Q: What is the starting design, and how does it sit?

A: It is a nanobody against a DUF6898 domain-containing protein from Novispirillaceae. All structures and outcomes here are computed, and none is measured.

Target: MELVVGKACMVAPSSDEVLFEIRILGNSAQVSAIHVPTNTEVKVVCPAALPAALMQKAALRRLLWVLGRPKRP

Starting nanobody: QVQLQESGGGLVQAGGSLRLSCAASRSISIFDAMNWYRQPPGMQRELVATIASDGSIYYADSVKGRFTISRDRARNTVYLQMNSLKPEDTGVYYCNAERLDYRTGAVFPYWGQGTQVTVSS

Structure prediction before any mutation:
Amino acid sequence: MELVVGKACMVAPSSDEVLFEIRILGNSAQVSAIHVPTNTEVKVVCPAALPAALMQKAALRRLLWVLGRPKRP
Amino acid sequence: QVQLQESGGGLVQAGGSLRLSCAASRSISIFDAMNWYRQPPGMQRELVATIASDGSIYYADSVKGRFTISRDRARNTVYLQMNSLKPEDTGVYYCNAERLDYRTGAVFPYWGQGTQVTVSS
Repeated sequence: MELVVGKACMVAPSSDEVLFEIRILGNSAQVSAIHVPTNTEVKVVCPAALPAALMQKAALRRLLWVLGRPKRP
Repeated sequence: QVQLQESGGGLVQAGGSLRLSCAASRSISIFDAMNWYRQPPGMQRELVATIASDGSIYYADSVKGRFTISRDRARNTVYLQMNSLKPEDTGVYYCNAERLDYRTGAVFPYWGQGTQVTVSS
């Protein structure tokens, strides 16, 4: 069997379907993104000095990657 | 125990270049982010650049186009290439890494001891 390369292609969730939480922990920020329809939550860590928009973008990118992964039966 | 060690600092004329290295005592793939900060004389520490585990990069506006963050996973090292240096780039440069425990949400920061960069006119 040859190597199978999967390409995940997802429609980005609307901002109304994603919730963000930013928790400042000293010089670091823990950033959560929750996809409400699937109850999928991811967390990332960013420097606390990042603009909040970039923190949310980082968390959203991780969330979209997780939502686009093949699921186990 | 994770340790970070910076090197490559020094005295340089304005317009010159330096390359900072941050060597980790363990694989850098365990970190969720690696960062460079600097503390200018008499000022607060400020973020310079960040590279996340997925390769996403951010630069402070004051260094965009002049500084480049990169990593070499085989050498467990993160670099900061600093070109077109200015006197206002003078300060102590710190390597920083963070690990996220996804089970608890805890964040574990790791810091180097810093390397001095001095840019003279």

Numbering is sequential along each chain. The binder's Asp32, Leu100 and Val107 lie against the target's strand at Lys43 to Val45. Binder Leu47, Thr50 and Tyr58 cover the stretch from target Pro47 to Leu54, while binder Asp54 and Ser56 meet Arg61 on a target helix.

Q: After Leu100 to Pro in CDR3, how well does the nanobody bind?

A: Probably far less well. Leucine rests on target Lys43 and Val44, whereas the mutant has no reliable placement. Proline may distort the loop as well as removing that packing.

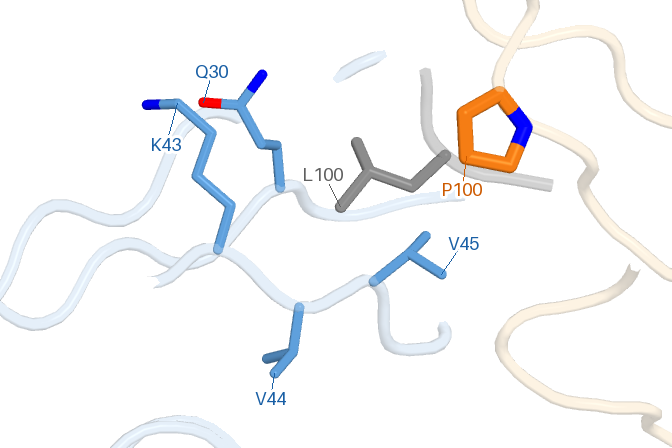
Leu100 to Pro, overlaid on the earlier pose near target Lys43 and Val44, with the old side chain gray, the new orange and target residues blue. In every panel, a dashed line is a polar contact in that particular model; the text follows the consensus of the predictions, so the two can differ.

Q: With Ser56 to Glu, Leu100 to Gly and Ala106 to Lys, would binding stay the same?

A: No, it is predicted to decrease. Ser56 originally hydrogen-bonds to target Arg61, and Ala106 has no steady partner. Glycine removes Leu100's side chain, but the pose is uncertain and no single substitution can be blamed.

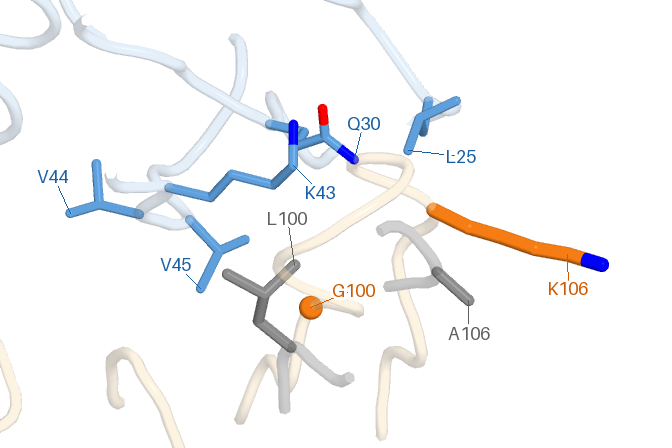
Leu100 to Gly and Ala106 to Lys, overlaid on the earlier pose near target Lys43 to Val45.

Q: Is binding worse or better with Leu100 to Ile and Gly105 to Asn?

A: Worse, by prediction, with no dependable pose. Gly105's backbone hydrogen-bonds to target Gln30 in the starting design. Either a new side chain there or isoleucine's different branching could disturb CDR3.

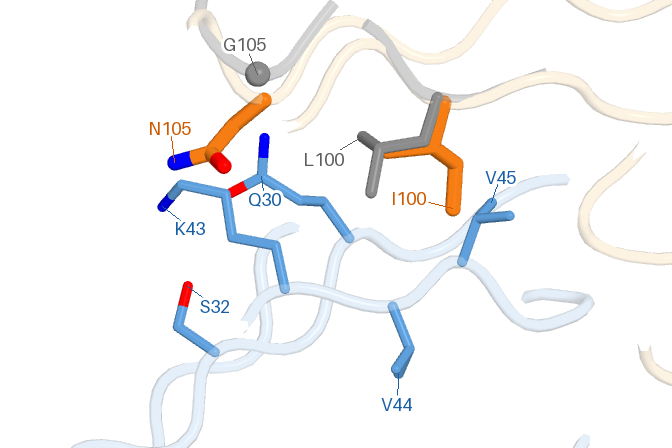
Leu100 to Ile and Gly105 to Asn, overlaid on the earlier pose near target Gln30 and Lys43.

Q: Does Thr50 to Pro at least match the starting design?

A: No, it is expected to fall short. Threonine in CDR2 touches target Pro47, while the mutant's position is unclear. Proline lacks a backbone NH and may disrupt the binder's strand.

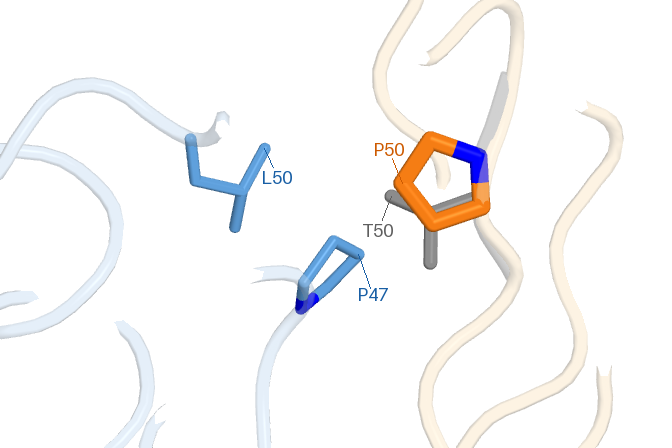
Thr50 to Pro, overlaid on the earlier pose near target Pro47 and Leu50.

Q: How well does it bind after Ala52 to Met?

A: Probably far better. Alanine makes no lasting contact, but methionine reaches target Cys46, and binder Asn35 now meets target Pro47. The long, flexible, nonpolar side chain seems to fill unused space beside CDR2. This becomes the best design so far.

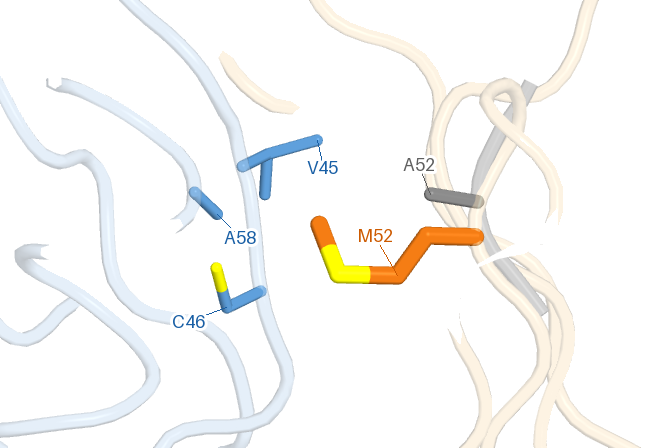
Ala52 to Met beside target Val45, Cys46 and Ala58.

Q: Would adding Ser56 to Tyr, Tyr58 to Gly and Val107 to Tyr leave binding unchanged?

A: No, a large decrease is predicted, with no settled pose. Glycine removes the ring covering target Leu50, Pro51 and Leu54. The new tyrosines replace small residues that meet target Arg61, Leu25 and Val45, so crowding is also possible.

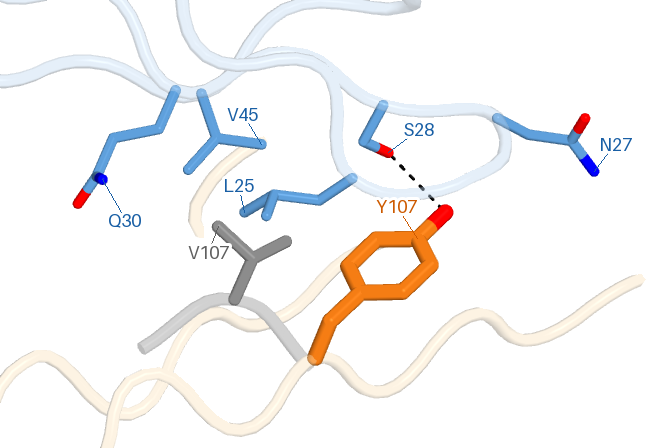
Val107 to Tyr near target Leu25, Gln30 and Val45.

Q: Are Thr50 to Phe, Glu98 to Asn and Leu100 to Phe worse or better for binding?

A: Far worse in the predictions, which cannot place the mutant confidently. Glu98 normally hydrogen-bonds to target Ser28, and asparagine may be too short. The two rings may also fit poorly where smaller residues meet the target's strand and Pro47.

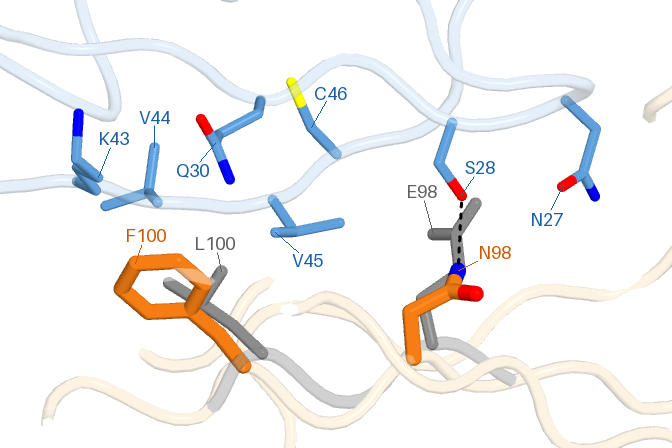
Glu98 to Asn and Leu100 to Phe near target Ser28 and Lys43 to Cys46.

Q: Does a mutant with Asn35 to Leu, Thr50 to Val and Gly105 to Pro keep up with the best design so far?

A: No, it is computed to fall far short. Asn35 and Thr50 both lie against target Pro47, and proline would constrain the backbone that bonds to target Gln30. With the pose unresolved, contacts cannot identify the cause.

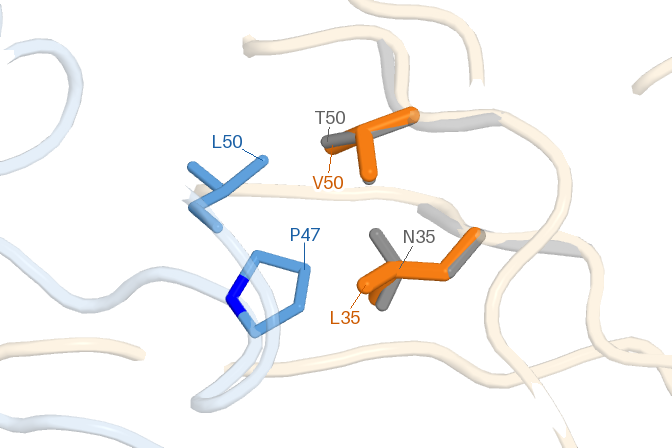
Asn35 to Leu and Thr50 to Val, overlaid on the earlier pose near target Pro47 and Leu50.

Q: How does binding fare after Asp32 to Glu and Ser53 to Leu?

A: It probably improves. Glu32 in CDR1 keeps aspartate's contact with target Val45 and adds a salt bridge to target Arg62, plausibly through its extra reach. Leu53 grazes that arginine, where serine had no steady contact. Neither is tested alone, and both carry forward.

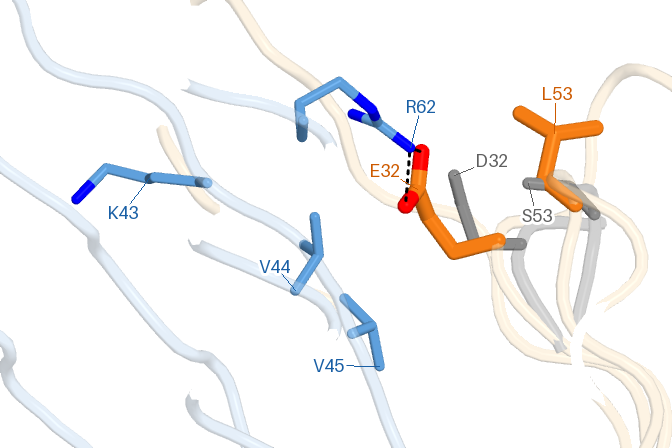
Asp32 to Glu and Ser53 to Leu near target Val45 and Arg62.

Q: Would binding hold steady with Ala33 to Phe, Ile57 to Leu and Val107 to Asn?

A: No, it is predicted to increase. Ala33 only brushes target Val45 and Pro47, whereas phenylalanine nestles among target Cys46, Pro47, Leu50 and Ala58, a largely nonpolar patch suited to a ring. Leu57 gains a faint contact with target Leu54, and Asn107 keeps target Val45 but leaves Leu25 and Gln30. The pose shifts, moving Glu32's salt bridge to target Arg61. The three share the credit and enter the best design so far.

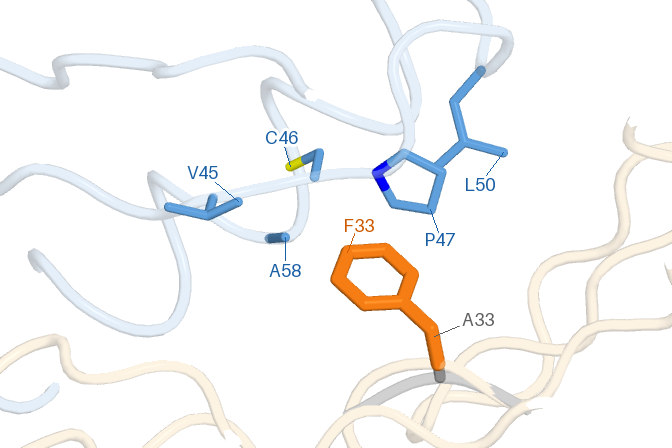
Ala33 to Phe among target Cys46, Pro47, Leu50 and Ala58, with the old binder overlaid on the new pose.

Q: Is binding worse or better with Phe33 to Met, Asn35 to Thr and Gly105 to Val?

A: Predicted binding is much worse. Methionine keeps only target Pro47 from the ring's patch, and Thr35 loses asparagine's light contact with that proline. Val105 leans on target Lys43, but binder Tyr102 stops packing against target Arg61. Both CDR1 and CDR3 may contribute.

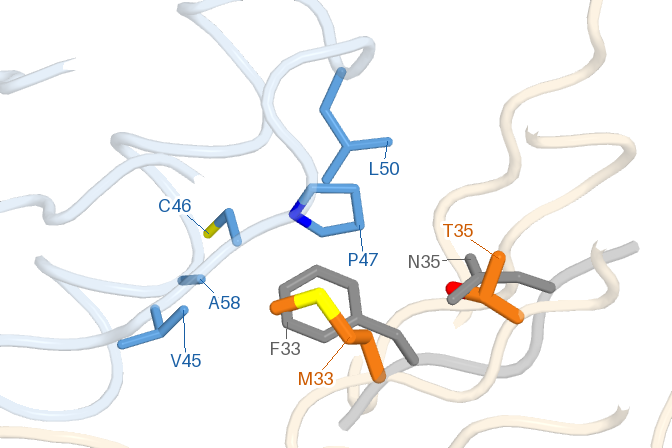
Phe33 to Met and Asn35 to Thr near target Cys46, Pro47 and Leu50.

Q: Does Gly105 to Asp alone reach the level of the best design so far?

A: No, it is expected to miss by a wide margin. Glycine only skims target Lys43 and Arg62, and aspartate only Lys43. Yet binder Tyr102 loses its packing on target Arg61 and its backbone hydrogen bond to Arg62, while binder Arg103 leaves target Trp65. Glycine may permit the loop shape that positions these neighbours.

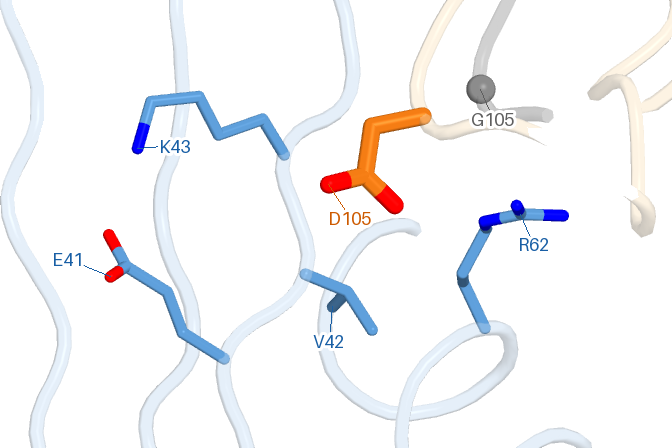
Gly105 to Asp near target Glu41, Lys43 and Arg62.

Q: How well does it bind after Phe33 to Ser and Tyr102 to Trp?

A: Probably much less well. Small, polar serine scarcely reaches the nonpolar patch. Tyr102 lies against target Arg61, Arg62 and Trp65 and hydrogen-bonds to both arginines, whereas tryptophan just grazes Arg62. The pose shifts, and either loss could be responsible.

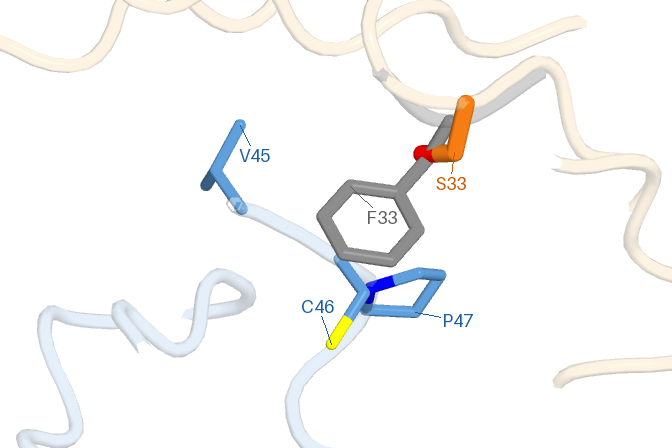
Phe33 to Ser near target Val45 to Pro47, with the old binder overlaid on the new pose.

Q: If Phe33 to Trp were the only change, would binding remain the same?

A: No, the prediction is a decrease. Tryptophan keeps target Cys46, Pro47 and Ala58 but trades Leu50 for Val45, and binder Glu32 loses target Ala58. Since the methionine and serine mutants also lose, phenylalanine's particular size and shape seem to suit this patch.

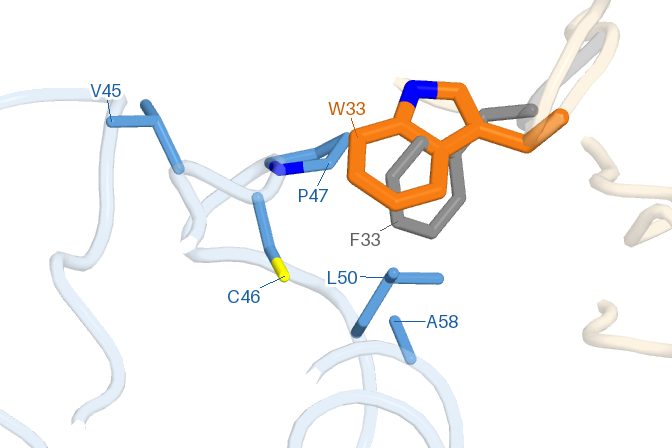
Phe33 to Trp among target Val45 to Pro47, Leu50 and Ala58.

Q: Do Asp54 to Phe, Ser56 to Tyr and Leu100 to Asn make binding worse or better?

A: Worse, as modelled. The rings rest against the target's helix, and Asn100 keeps target Val44 while adding a hydrogen bond to Val45's backbone. However, Asp54's salt bridges to target Lys57 and Arg61 disappear, as does Ser56's hydrogen bond to Lys57. Packing may be a poor replacement for charge pairing on this basic surface.

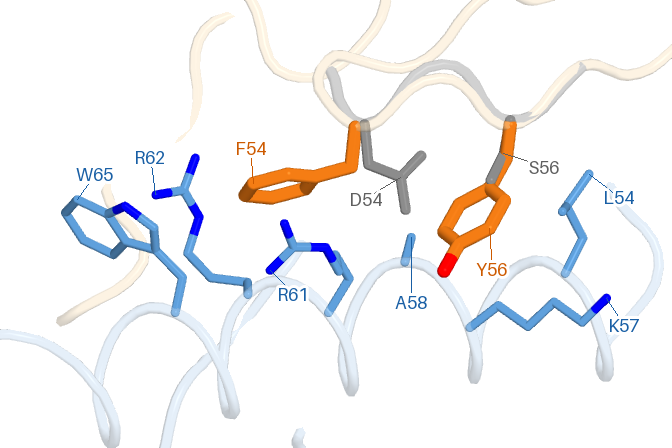
Asp54 to Phe and Ser56 to Tyr near target Lys57, Arg61 and Trp65, with the old binder overlaid on the new pose.

Q: Is Tyr102 to Phe at least as good as the best design so far?

A: No, it is predicted to fall short. Phenylalanine keeps the contacts with target Arg62 and Trp65 but loses both the hydrogen bond and the packing with Arg61. Only a hydroxyl differs, suggesting that it holds the ring against that arginine.

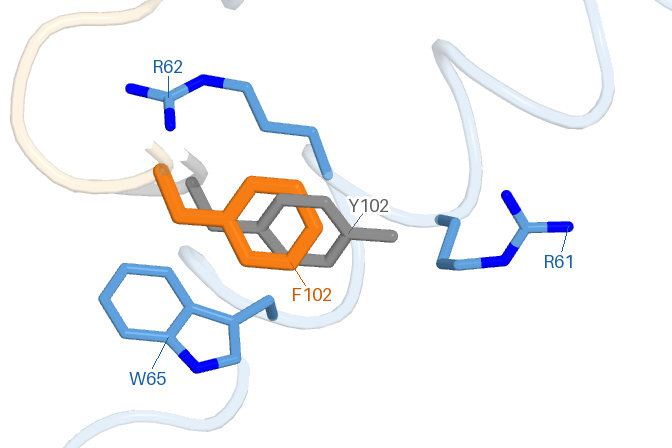
Tyr102 to Phe beside target Arg61, Arg62 and Trp65.

Q: How well does it bind after Gly105 to Asp and Asn107 to Ala?

A: Probably far less well. Neither new residue keeps a steady contact, so position 107 lets go of target Val45. Binder Tyr102 and Arg103 again lose packing on the helix. Asp105 is already very costly alone, leaving alanine's effect unclear.

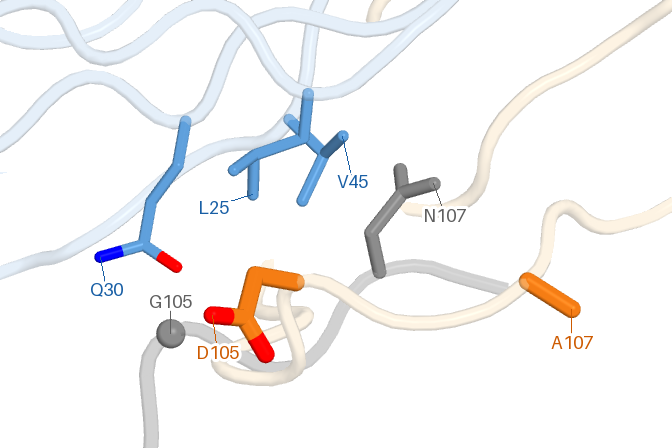
Gly105 to Asp and Asn107 to Ala near target Leu25, Gln30 and Val45, with the old binder overlaid on the new pose.

Q: Which design is best overall?

A: The one with Asp32 to Glu, Ala33 to Phe, Ala52 to Met, Ser53 to Leu, Ile57 to Leu and Val107 to Asn. It is predicted to bind far better than the starting design, with a confidently modelled interface.

Final nanobody: QVQLQESGGGLVQAGGSLRLSCAASRSISIFEFMNWYRQPPGMQRELVATIMLDGSLYYADSVKGRFTISRDRARNTVYLQMNSLKPEDTGVYYCNAERLDYRTGANFPYWGQGTQVTVSS

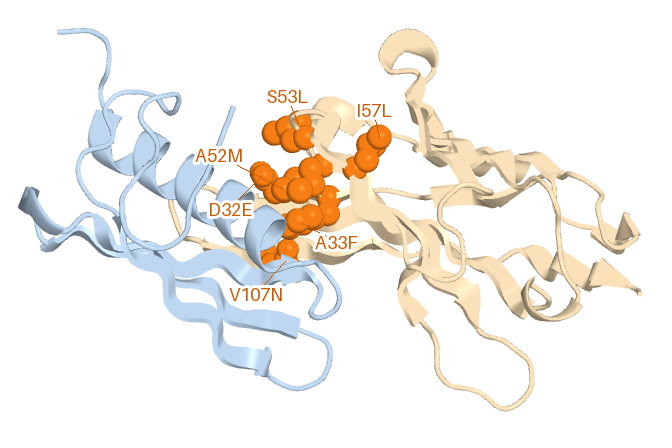
The final complex, with the target pale blue, the binder pale orange and side chains that differ from the start as orange spheres.

Q: What does this target want from a binder?

A: The predictions favor nonpolar packing between its strand and helix: binder Phe33 against target Cys46, Pro47, Leu50 and Ala58, and Met52 against target Leu54 and Ala58. Binder Tyr58 covers target Leu50 and Pro51, while Leu100 and Asn107 meet the strand.

On the helix, they favor acidic and hydrogen-bonding partners: binder Glu32 and Asp54 for target Arg61, Asp54 and Ser56 for target Lys57, and Tyr102, with its hydroxyl, against target Arg61, Arg62 and Trp65.

They favor keeping Gly105 and avoiding aspartate there, proline at 50 or 100, tryptophan at 33 and phenylalanine at 102. Smaller residues at 33 and rings at 54 and 56 also look unfavorable, though that evidence comes only from combined substitutions.